# Nanobody substitutions against a ribosomal RNA adenine methylase domain

The target is the ribosomal RNA adenine methylase transferase N-terminal domain-containing protein from Gammaproteobacteria.

Target sequence: MSTVPQHRARKRFGQNFLRDLGIISRIVRAVGPRSADRLVEIGPGQGALTEPLLEAAGHLEVIELDRDLIPGLRVQFFNYPDFVIHEGDALKFDFAALKGDGPALRVVGNLPYNISTPLIIHLLAAGSAIEDMHFMLQKKSLNA

Starting nanobody (numbered sequentially, not by an antibody scheme): EVQLVESGGGLVQAGGSLRLSCVASGITVSTHVIAWYRQPPGNERDWVATIYRDIIDYADSVKGRFTVSRDNAKNTLYLQMNSLEPEDTATYYCWDYQNSIWGQGTLVTVSS

Modelled complex:
């Protein structure tokens, strides 16, 4: 899977970084966040999608499994009082409970391939708690 | 290539002080999210502190005793540890959040 990773990735990083920013911008436009929406990002990682979503909506809840990423998210988005972090596994997360009596959830994520299908199935099982989903699937590096 | 190298660990009596250094190469510490973690002997690693630009956050267990600072000219992060207690005994690591790169660690032993 990861075969000629470092050297080619480094040279392409600048170009891929610019294309990645373009892809992120397209996702945010496709989502079209509004202030009344209940927006949930799954797997924020280092916050690359998180920042433009927060800027567009003014609020965002995220679900992050990796506890090592939580302190970084807190400091990066310290100045956004309506940023909420849920530590947990999205595959086990109770989205109906999160929705509660509020609006149905709009779910967004840039996901590794291996969890996308089980996550989509889990979200579909939450039924009317979910208004829509917007996912981008991460590709893995290939050999040269 | 991103590299983080910690130093400054050692043996200190309870109540004492140490300053740890984390020298970075391949990244610029002033634009990255960098954290200090520690791993006590035989235990999981614990978060200690994180710095991003002008925002610094500390674990409750070290607030008021530990201070993070940065020297941009030397591309170096520091952890000043005061009022050390035996439970602060651990291998201390710095971590670059964006690249998920850990340093090799520096051992701090606090004797009672």
């Amino acid at each position: 899977m990861s075969t000629v990773p470092q050297h080619r990735a480094r040279k392409r990083f600048g170009q891929n970084f610019l294309r990645d920013l373009g892809i992120i911008s397209r996702i945010v436009r496709a989502v079209g966040p509004r202030s009344a929406d209940r927006l949930v990002e799954i797997g924020p990682g280092q916050g690359a999608l998180t920042e433009p979503l927060l800027e567009a909506a003014g609020h965002l809840e995220v679900i992050e499994l990796d506890r090592d990423l939580i302190p970084g998210l807190r400091v990066q988005f310290f100045n956004y009082p309506d940023f909420v972090i849920h530590e947990g596994d999205a595959l086990k997360f109770d989205f109906a409970a999160l929705k509660g009596d509020g609006p149905a959830l709009r779910v967004v994520g840039n996901l590794p391939y291996n969890i996308s299908t089980p996550l989509i199935i889990h979200l579909l099982a939450a039924g009317s708690a979910i208004e829509d989903m917007h996912f981008m699937l991460q590709k893995k590096s290939l050999n040269a | 290539e991103v590299q983080l190298v910690e130093s400054g660990g050692g043996l200190v009596q309870a109540g004492g002080s140490l300053r740890l250094s984390c020298v970075a190469s391949g990244i610029t510490v002033s634009t990255h999210v960098i954290a200090w973690y520690r791993q006590p002997p035989g235990n999981e690693r614990d978060w200690v502190a994180t710095i991003y630009r002008d925002i610094i956050d500390y674990a409750d267990s070290v607030k008021g005793r530990f201070t993070v600072s940065r020297d941009n000219a030397k591309n170096t992060l520091y952890l000043q540890m005061n009022s050390l207690e035996p439970e602060d005994t651990a291998t201390y690591y710095c971590w670059d959040y964006q690249n998920s790169i850990w340093g090799q660690g520096t051992l701090v032993t606090v004797s009672s």

All structures and effects on binding here come from computer prediction, and none is a laboratory measurement.

## The aromatic residues of CDR3 and CDR2

Trial 1 is Y97F. The binder's Tyr97, in CDR3, hydrogen bonds to the backbone of target Gly45, bonds through its own backbone to Gln46, and packs against Gln46, Leu69 and Gly72. The predicted effect on binding is positive. Phe97 gives up the Gly45 bond, keeps the rest and also reaches target Leu73, which suggests that this leucine-lined patch suits a plain ring better than one with a hydroxyl. Y97F is carried forward.

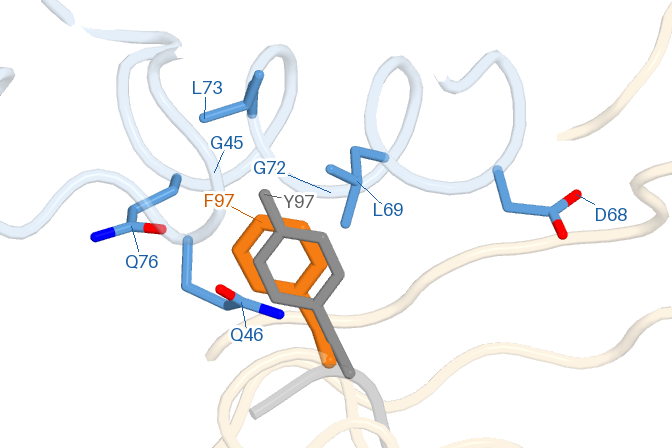
Y97F near target Gly45, Gln46, Leu69, Gly72 and Leu73, with the old side chain gray, the new one orange and target residues blue. Dashes in these pictures mark polar contacts in a single prediction; the discussion ignores those that don't recur across predictions.

Trial 2 is Y52K, in CDR2, where the tyrosine rests against target Val75 and Gln76. Checked in silico, it looks like a downgrade. The pose shifts, and Lys52 hydrogen bonds to the Gln76 backbone without packing on Val75. That bond probably does not repay the lost packing here, and Tyr52 stays.

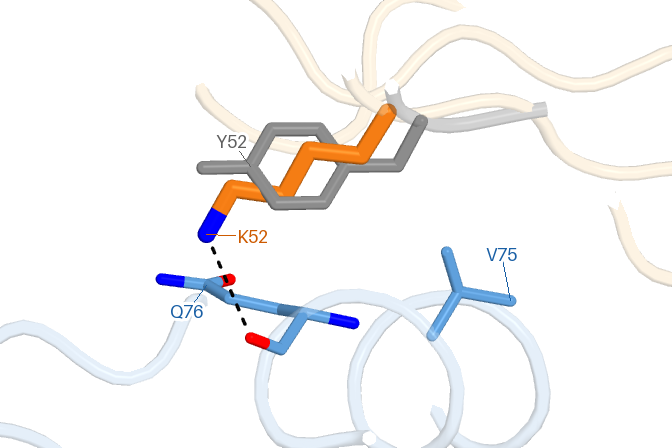
Y52K beside target Val75 and Gln76.

Trial 3 is W95R, replacing a CDR3 tryptophan that lies against target Asp68 and Leu69. Against the best design so far, the variant loses heavily on predicted affinity. No reliable binding pose emerges. Arginine might seem a natural partner for Asp68, but the broad indole surface is probably worth more than the charge.

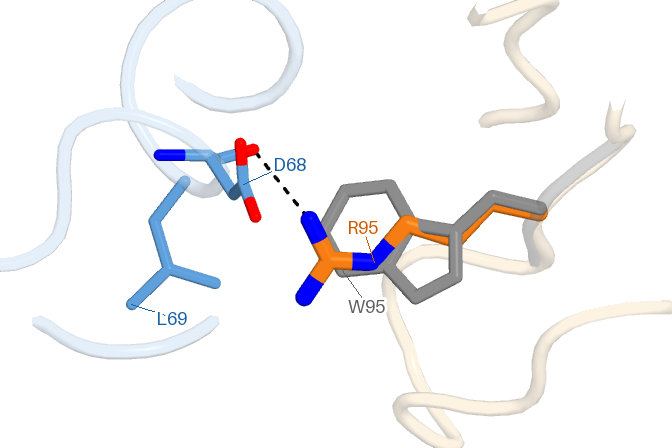
W95R beside target Asp68 and Leu69.

Trial 4 is Y52N/F97L. It removes the binder's ring on target Val75 and Gln76, along with its ring on Gln46, Leu69, Gly72 and Leu73. With this pair, affinity will probably fall sharply. The model cannot place the binder with confidence. Both replacements are smaller, so lost packing is a plausible cause, though neither can be blamed alone.

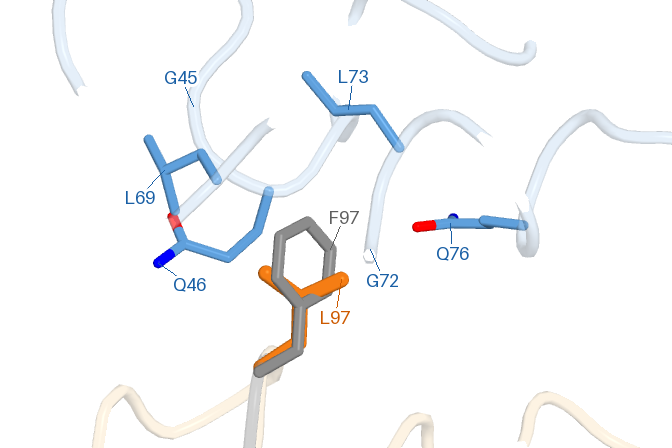
F97L laid onto the earlier design's pose, near target Gln46, Leu69, Gly72 and Leu73.

Trial 5, Y52R/I55M/F97M, changes the same two rings plus the binder's Ile55, which touches target Val75 and Phe78. The computed effect on binding is strongly negative. There is no dependable pose to inspect, but three flexible side chains may fit less snugly than the rings and branched residue they replace. The best design so far still carries only Y97F.

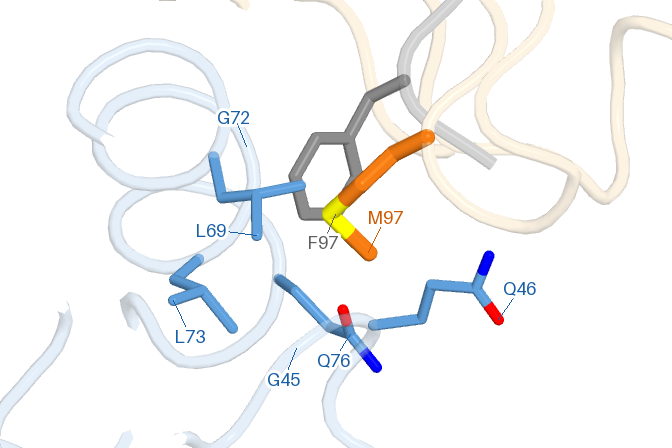
F97M near target Gln46, Leu69, Gly72 and Leu73.

## CDR1 and the Gln46 edge

Trial 6 is T31D/V33I, both in CDR1. Thr31 has no lasting contact with the target, while Val33 touches target Gly72 in the current model. The pair looks like an upgrade in silico. Ile33 packs against target Val75 and Gln76, Asp31 still makes no lasting contact, and the binder's Ser100 gains a hydrogen bond to target Gln46. Isoleucine's longer reach is a tempting explanation, but it is not tested alone. Both substitutions are kept.

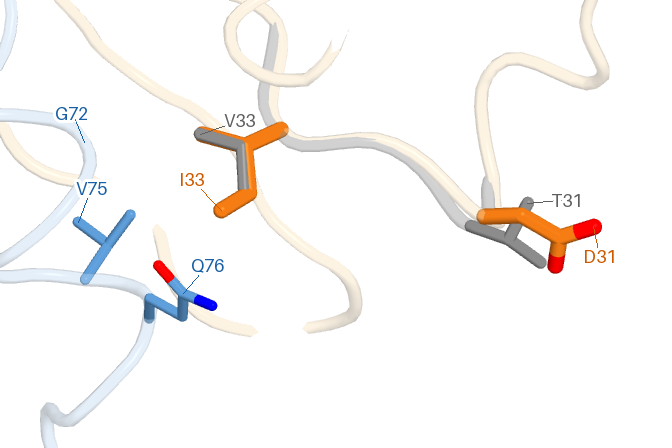
V33I and T31D, with the old binder laid onto the new pose, and target Gly72, Val75 and Gln76.

Trial 7 is S100I, at the CDR3 serine that now bonds to target Gln46. The variant roughly ties with the best design so far on predicted affinity. Ile100 packs against Gln46 instead, and the binder's Gln98 gains a backbone hydrogen bond to it. Meanwhile, binder Phe97 loses its backbone bond to Gln46, and binder Trp95 comes off target Asp68. Gains and losses seem to cancel, and Ser100 stays.

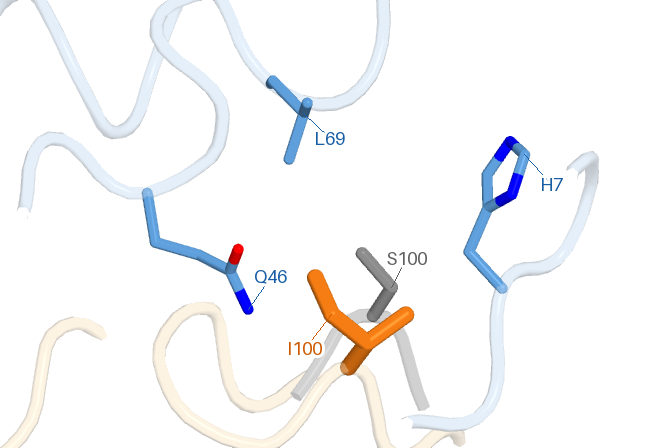
S100I with target His7, Gln46 and Leu69.

## Around target Val75, and the CDR3 contacts

Trial 8 is T50G/I55V. Both of these CDR2 residues touch target Val75, and Ile55 also reaches Phe78. With these substitutions, affinity is expected to drop a long way. No convincing complex forms. Trimming both side chains likely leaves Val75 poorly covered, and glycine may also loosen the binder's strand.

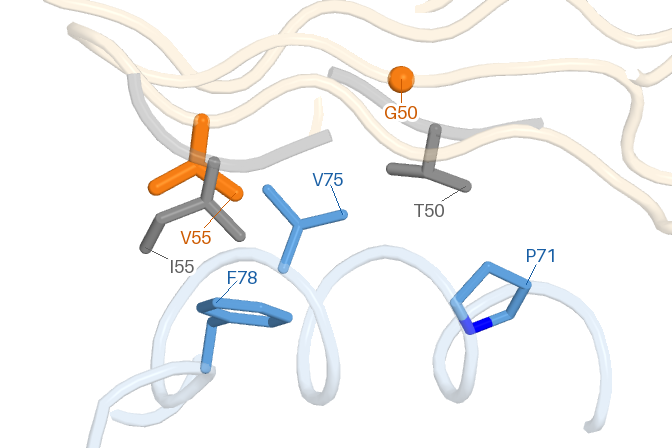
I55V and T50G near target Pro71, Val75 and Phe78.

Trial 9 is T50Y/F97N/S100H. In the binder, Thr50 sits on target Val75, Phe97 fills the patch by Leu69 and Leu73, and Ser100 bonds to Gln46. The modelled effect on binding is very negative. The pose becomes uncertain. Polar asparagine seems a poor match for the leucines, and tyrosine may crowd Val75, but the three changes cannot be separated.

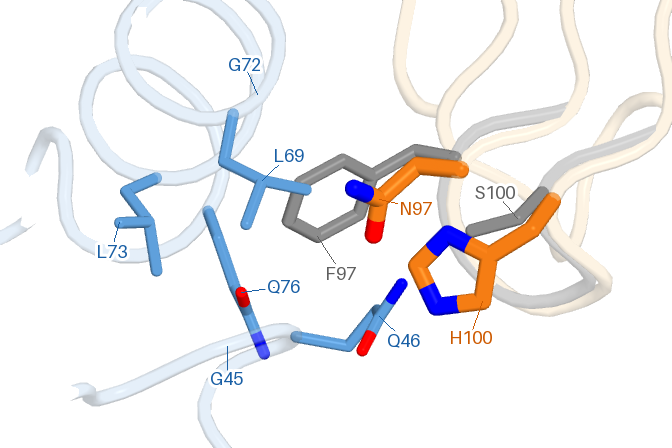
F97N and S100H laid onto the earlier design's pose, near target Gln46, Leu69, Gly72 and Leu73.

Trial 10, Y52V/F97T, replaces the binder's tyrosine on target Val75 and Gln76 and its phenylalanine on the leucine patch. The computational check shows a major downgrade. The binder finds no trustworthy placement, perhaps because short, branched side chains cannot span the space the rings occupy.

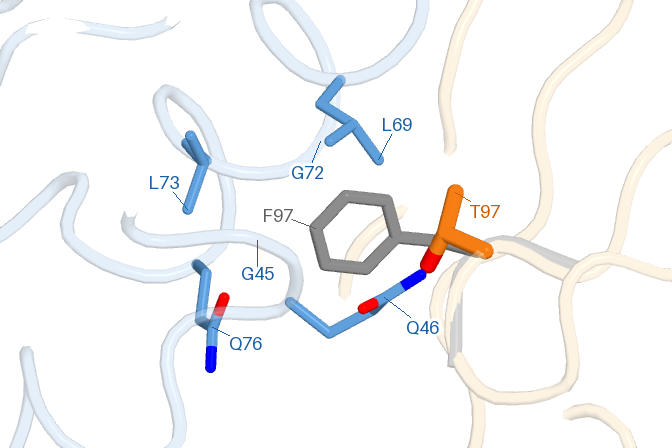
F97T laid onto the earlier design's pose, near target Gln46, Leu69, Gly72 and Leu73.

Trial 11 is I33V/T50V. Both binder residues touch target Val75, and Ile33 also touches Gln76. Against the best design so far, this variant loses badly on computed affinity. It has no reliable pose, despite how conservative the changes look. Valine at 33 works in earlier designs, which casts suspicion on losing the Thr50 hydroxyl. However, T50V is not isolated, and the contacts do not explain so large a drop.

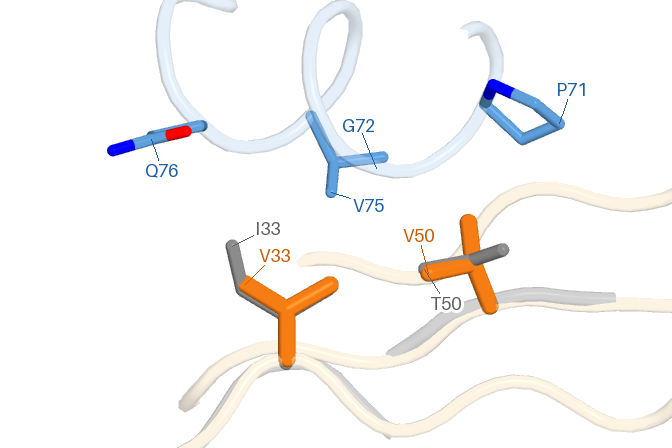
I33V and T50V laid onto the earlier design's pose, near target Pro71, Gly72, Val75 and Gln76.

Trial 12 is Y52K/Q98N/S100L. The binder's Tyr52 lies on target Val75 and Gln76, its Gln98 only grazes target Gln46, and its Ser100 hydrogen bonds to Gln46. With all three changed, affinity will probably increase. Lys52 bonds to the Gln76 backbone and this time also packs against Val75. The Asn98 backbone hydrogen bonds to target Arg19 and Gln46, and Leu100 packs on Gln46.

Y52K alone is a predicted loss in trial 2, so context seems to matter. The CDR3 changes or the earlier CDR1 pair may support a pose in which lysine can use both its hydrocarbon stem and its amine. The credit cannot be divided, and all three substitutions are carried forward.

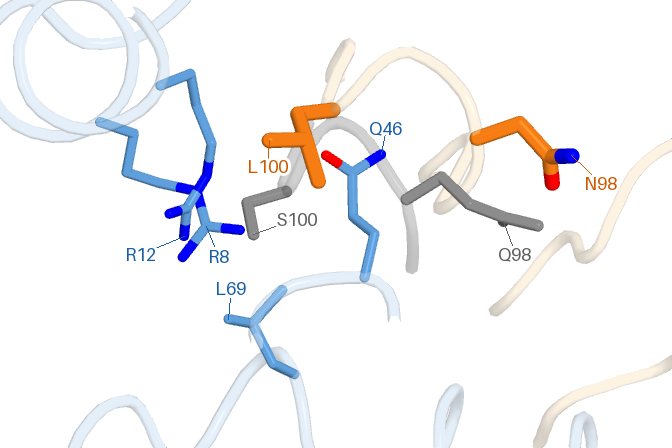
S100L and Q98N with target Arg8, Arg12, Gln46 and Leu69.

## The CDR periphery and the hydrophobic contacts

Trial 13 is V29I/H32N/D54S, at CDR1 and CDR2 positions that make no consistent contact with the target. The predicted effect on binding is about neutral. The new residues stay out of contact too, which probably explains the tie, although binder Ile33 regains a touch on target Val75. These substitutions are not adopted.

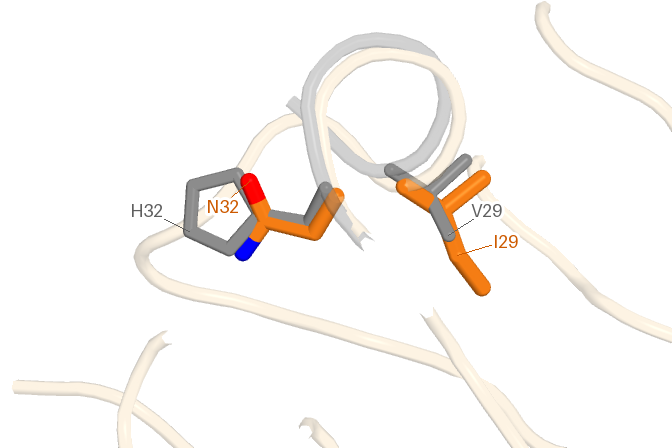
V29I and H32N, with no target residue close enough to be drawn.

Trial 14 is I55F/F97V/L100A. The binder's Ile55 packs on target Val75 and Phe78, its Phe97 on the leucine patch, and its Leu100 on Gln46. In silico, this looks like a steep downgrade. The model settles on no clear pose. Shrinking two CDR3 side chains likely removes packing, and whether position 55 could take a ring on its own remains open.

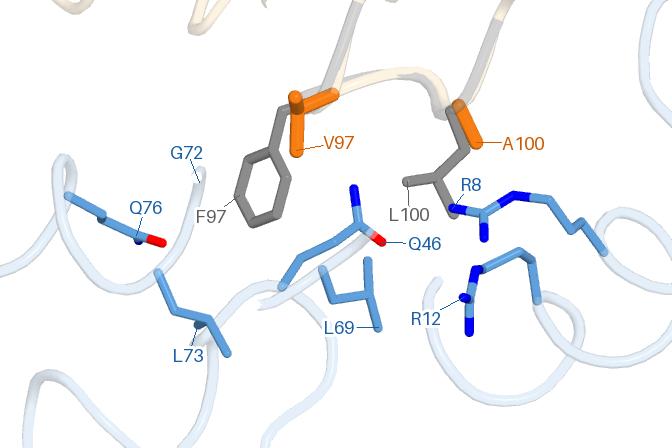
F97V and L100A laid onto the earlier design's pose, with target residues including Gln46, Leu69, Gly72 and Leu73.

Trial 15 is I33Q/F97A. Here the binder's Ile33 touches target Gln76, while Phe97 covers Gln46, Leu69, Gly72 and Leu73. The variant falls far behind the best design so far on predicted affinity. No credible pose remains. Alanine would leave the leucine patch largely bare, which could mask whatever glutamine does at 33.

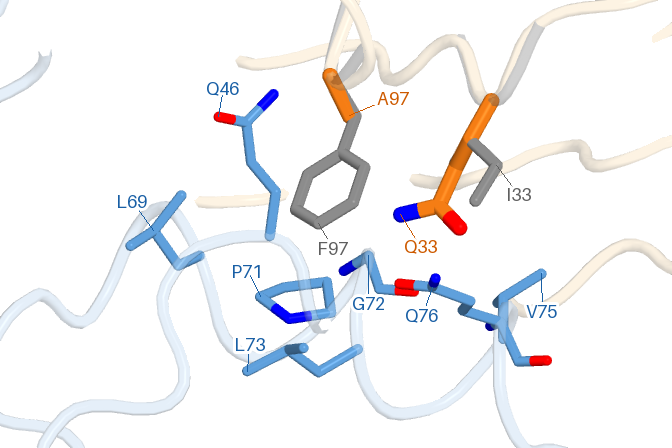
F97A and I33Q laid onto the earlier design's pose, near target Gln46, Leu69, Leu73, Val75 and Gln76.

Trial 16 is I55K, at the binder isoleucine that lies against target Val75 and Phe78. With this substitution, affinity will probably decrease greatly. This single change is enough to lose a dependable pose, likely because it puts a charge against two nonpolar side chains. Ile55 stays.

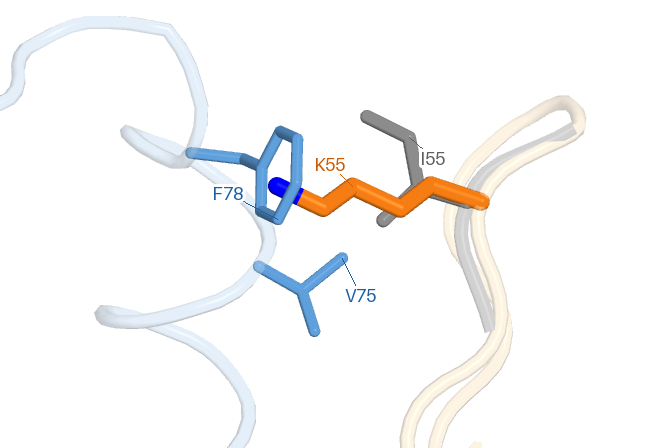
I55K laid onto the earlier design's pose, beside target Val75 and Phe78.

## What the target wants from a binder

The best design overall comes from trial 12 and carries T31D/V33I/Y52K/Y97F/Q98N/S100L. It is predicted to bind far better than the starting nanobody, with moderate confidence in the modelled interface.

Final sequence: EVQLVESGGGLVQAGGSLRLSCVASGITVSDHIIAWYRQPPGNERDWVATIKRDIIDYADSVKGRFTVSRDNAKNTLYLQMNSLEPEDTATYYCWDFNNLIWGQGTLVTVSS

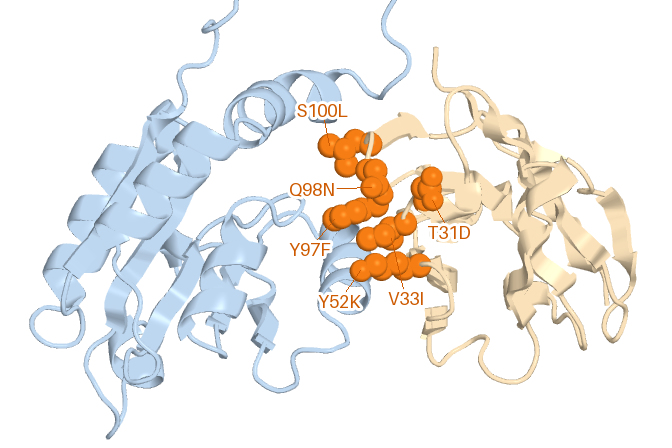
The whole final complex, with the target pale blue, the binder pale orange and side chains that differ from the start as orange spheres.

The predictions favor large aromatic side chains in CDR3: Trp95 on target Asp68 and Leu69, and Phe97 on Gln46, Leu69, Gly72 and Leu73. Phenylalanine beats tyrosine at 97, and every variant with a nonaromatic residue there does far worse, though each has other changes too. Nearby, binder Asn98 and Leu100 engage target Gln46 through backbone bonding and packing, with Asn98 also reaching Arg19.

On the target's Val75, Gln76 and Phe78, the models favor close packing from binder Ile33, Thr50 and Ile55. Position 52 can hold tyrosine or, in the company of the other retained substitutions, a lysine that packs on Val75 and bonds to the Gln76 backbone.

Several untested binder residues complete the predicted interface and are sensible to keep. Glu44, Arg45 and Asp57 form salt bridges with target Arg67, Asp68 and Arg74, respectively. Tyr37 bonds to the backbone of target Asp68, and Trp47 packs on target Pro71.

The clearest things to avoid are arginine at binder position 95 and lysine at 55. With less certainty, the predictions also argue against shrinking Phe97 or replacing Thr50, and they show little to gain from the changes tried at positions 29, 32 and 54.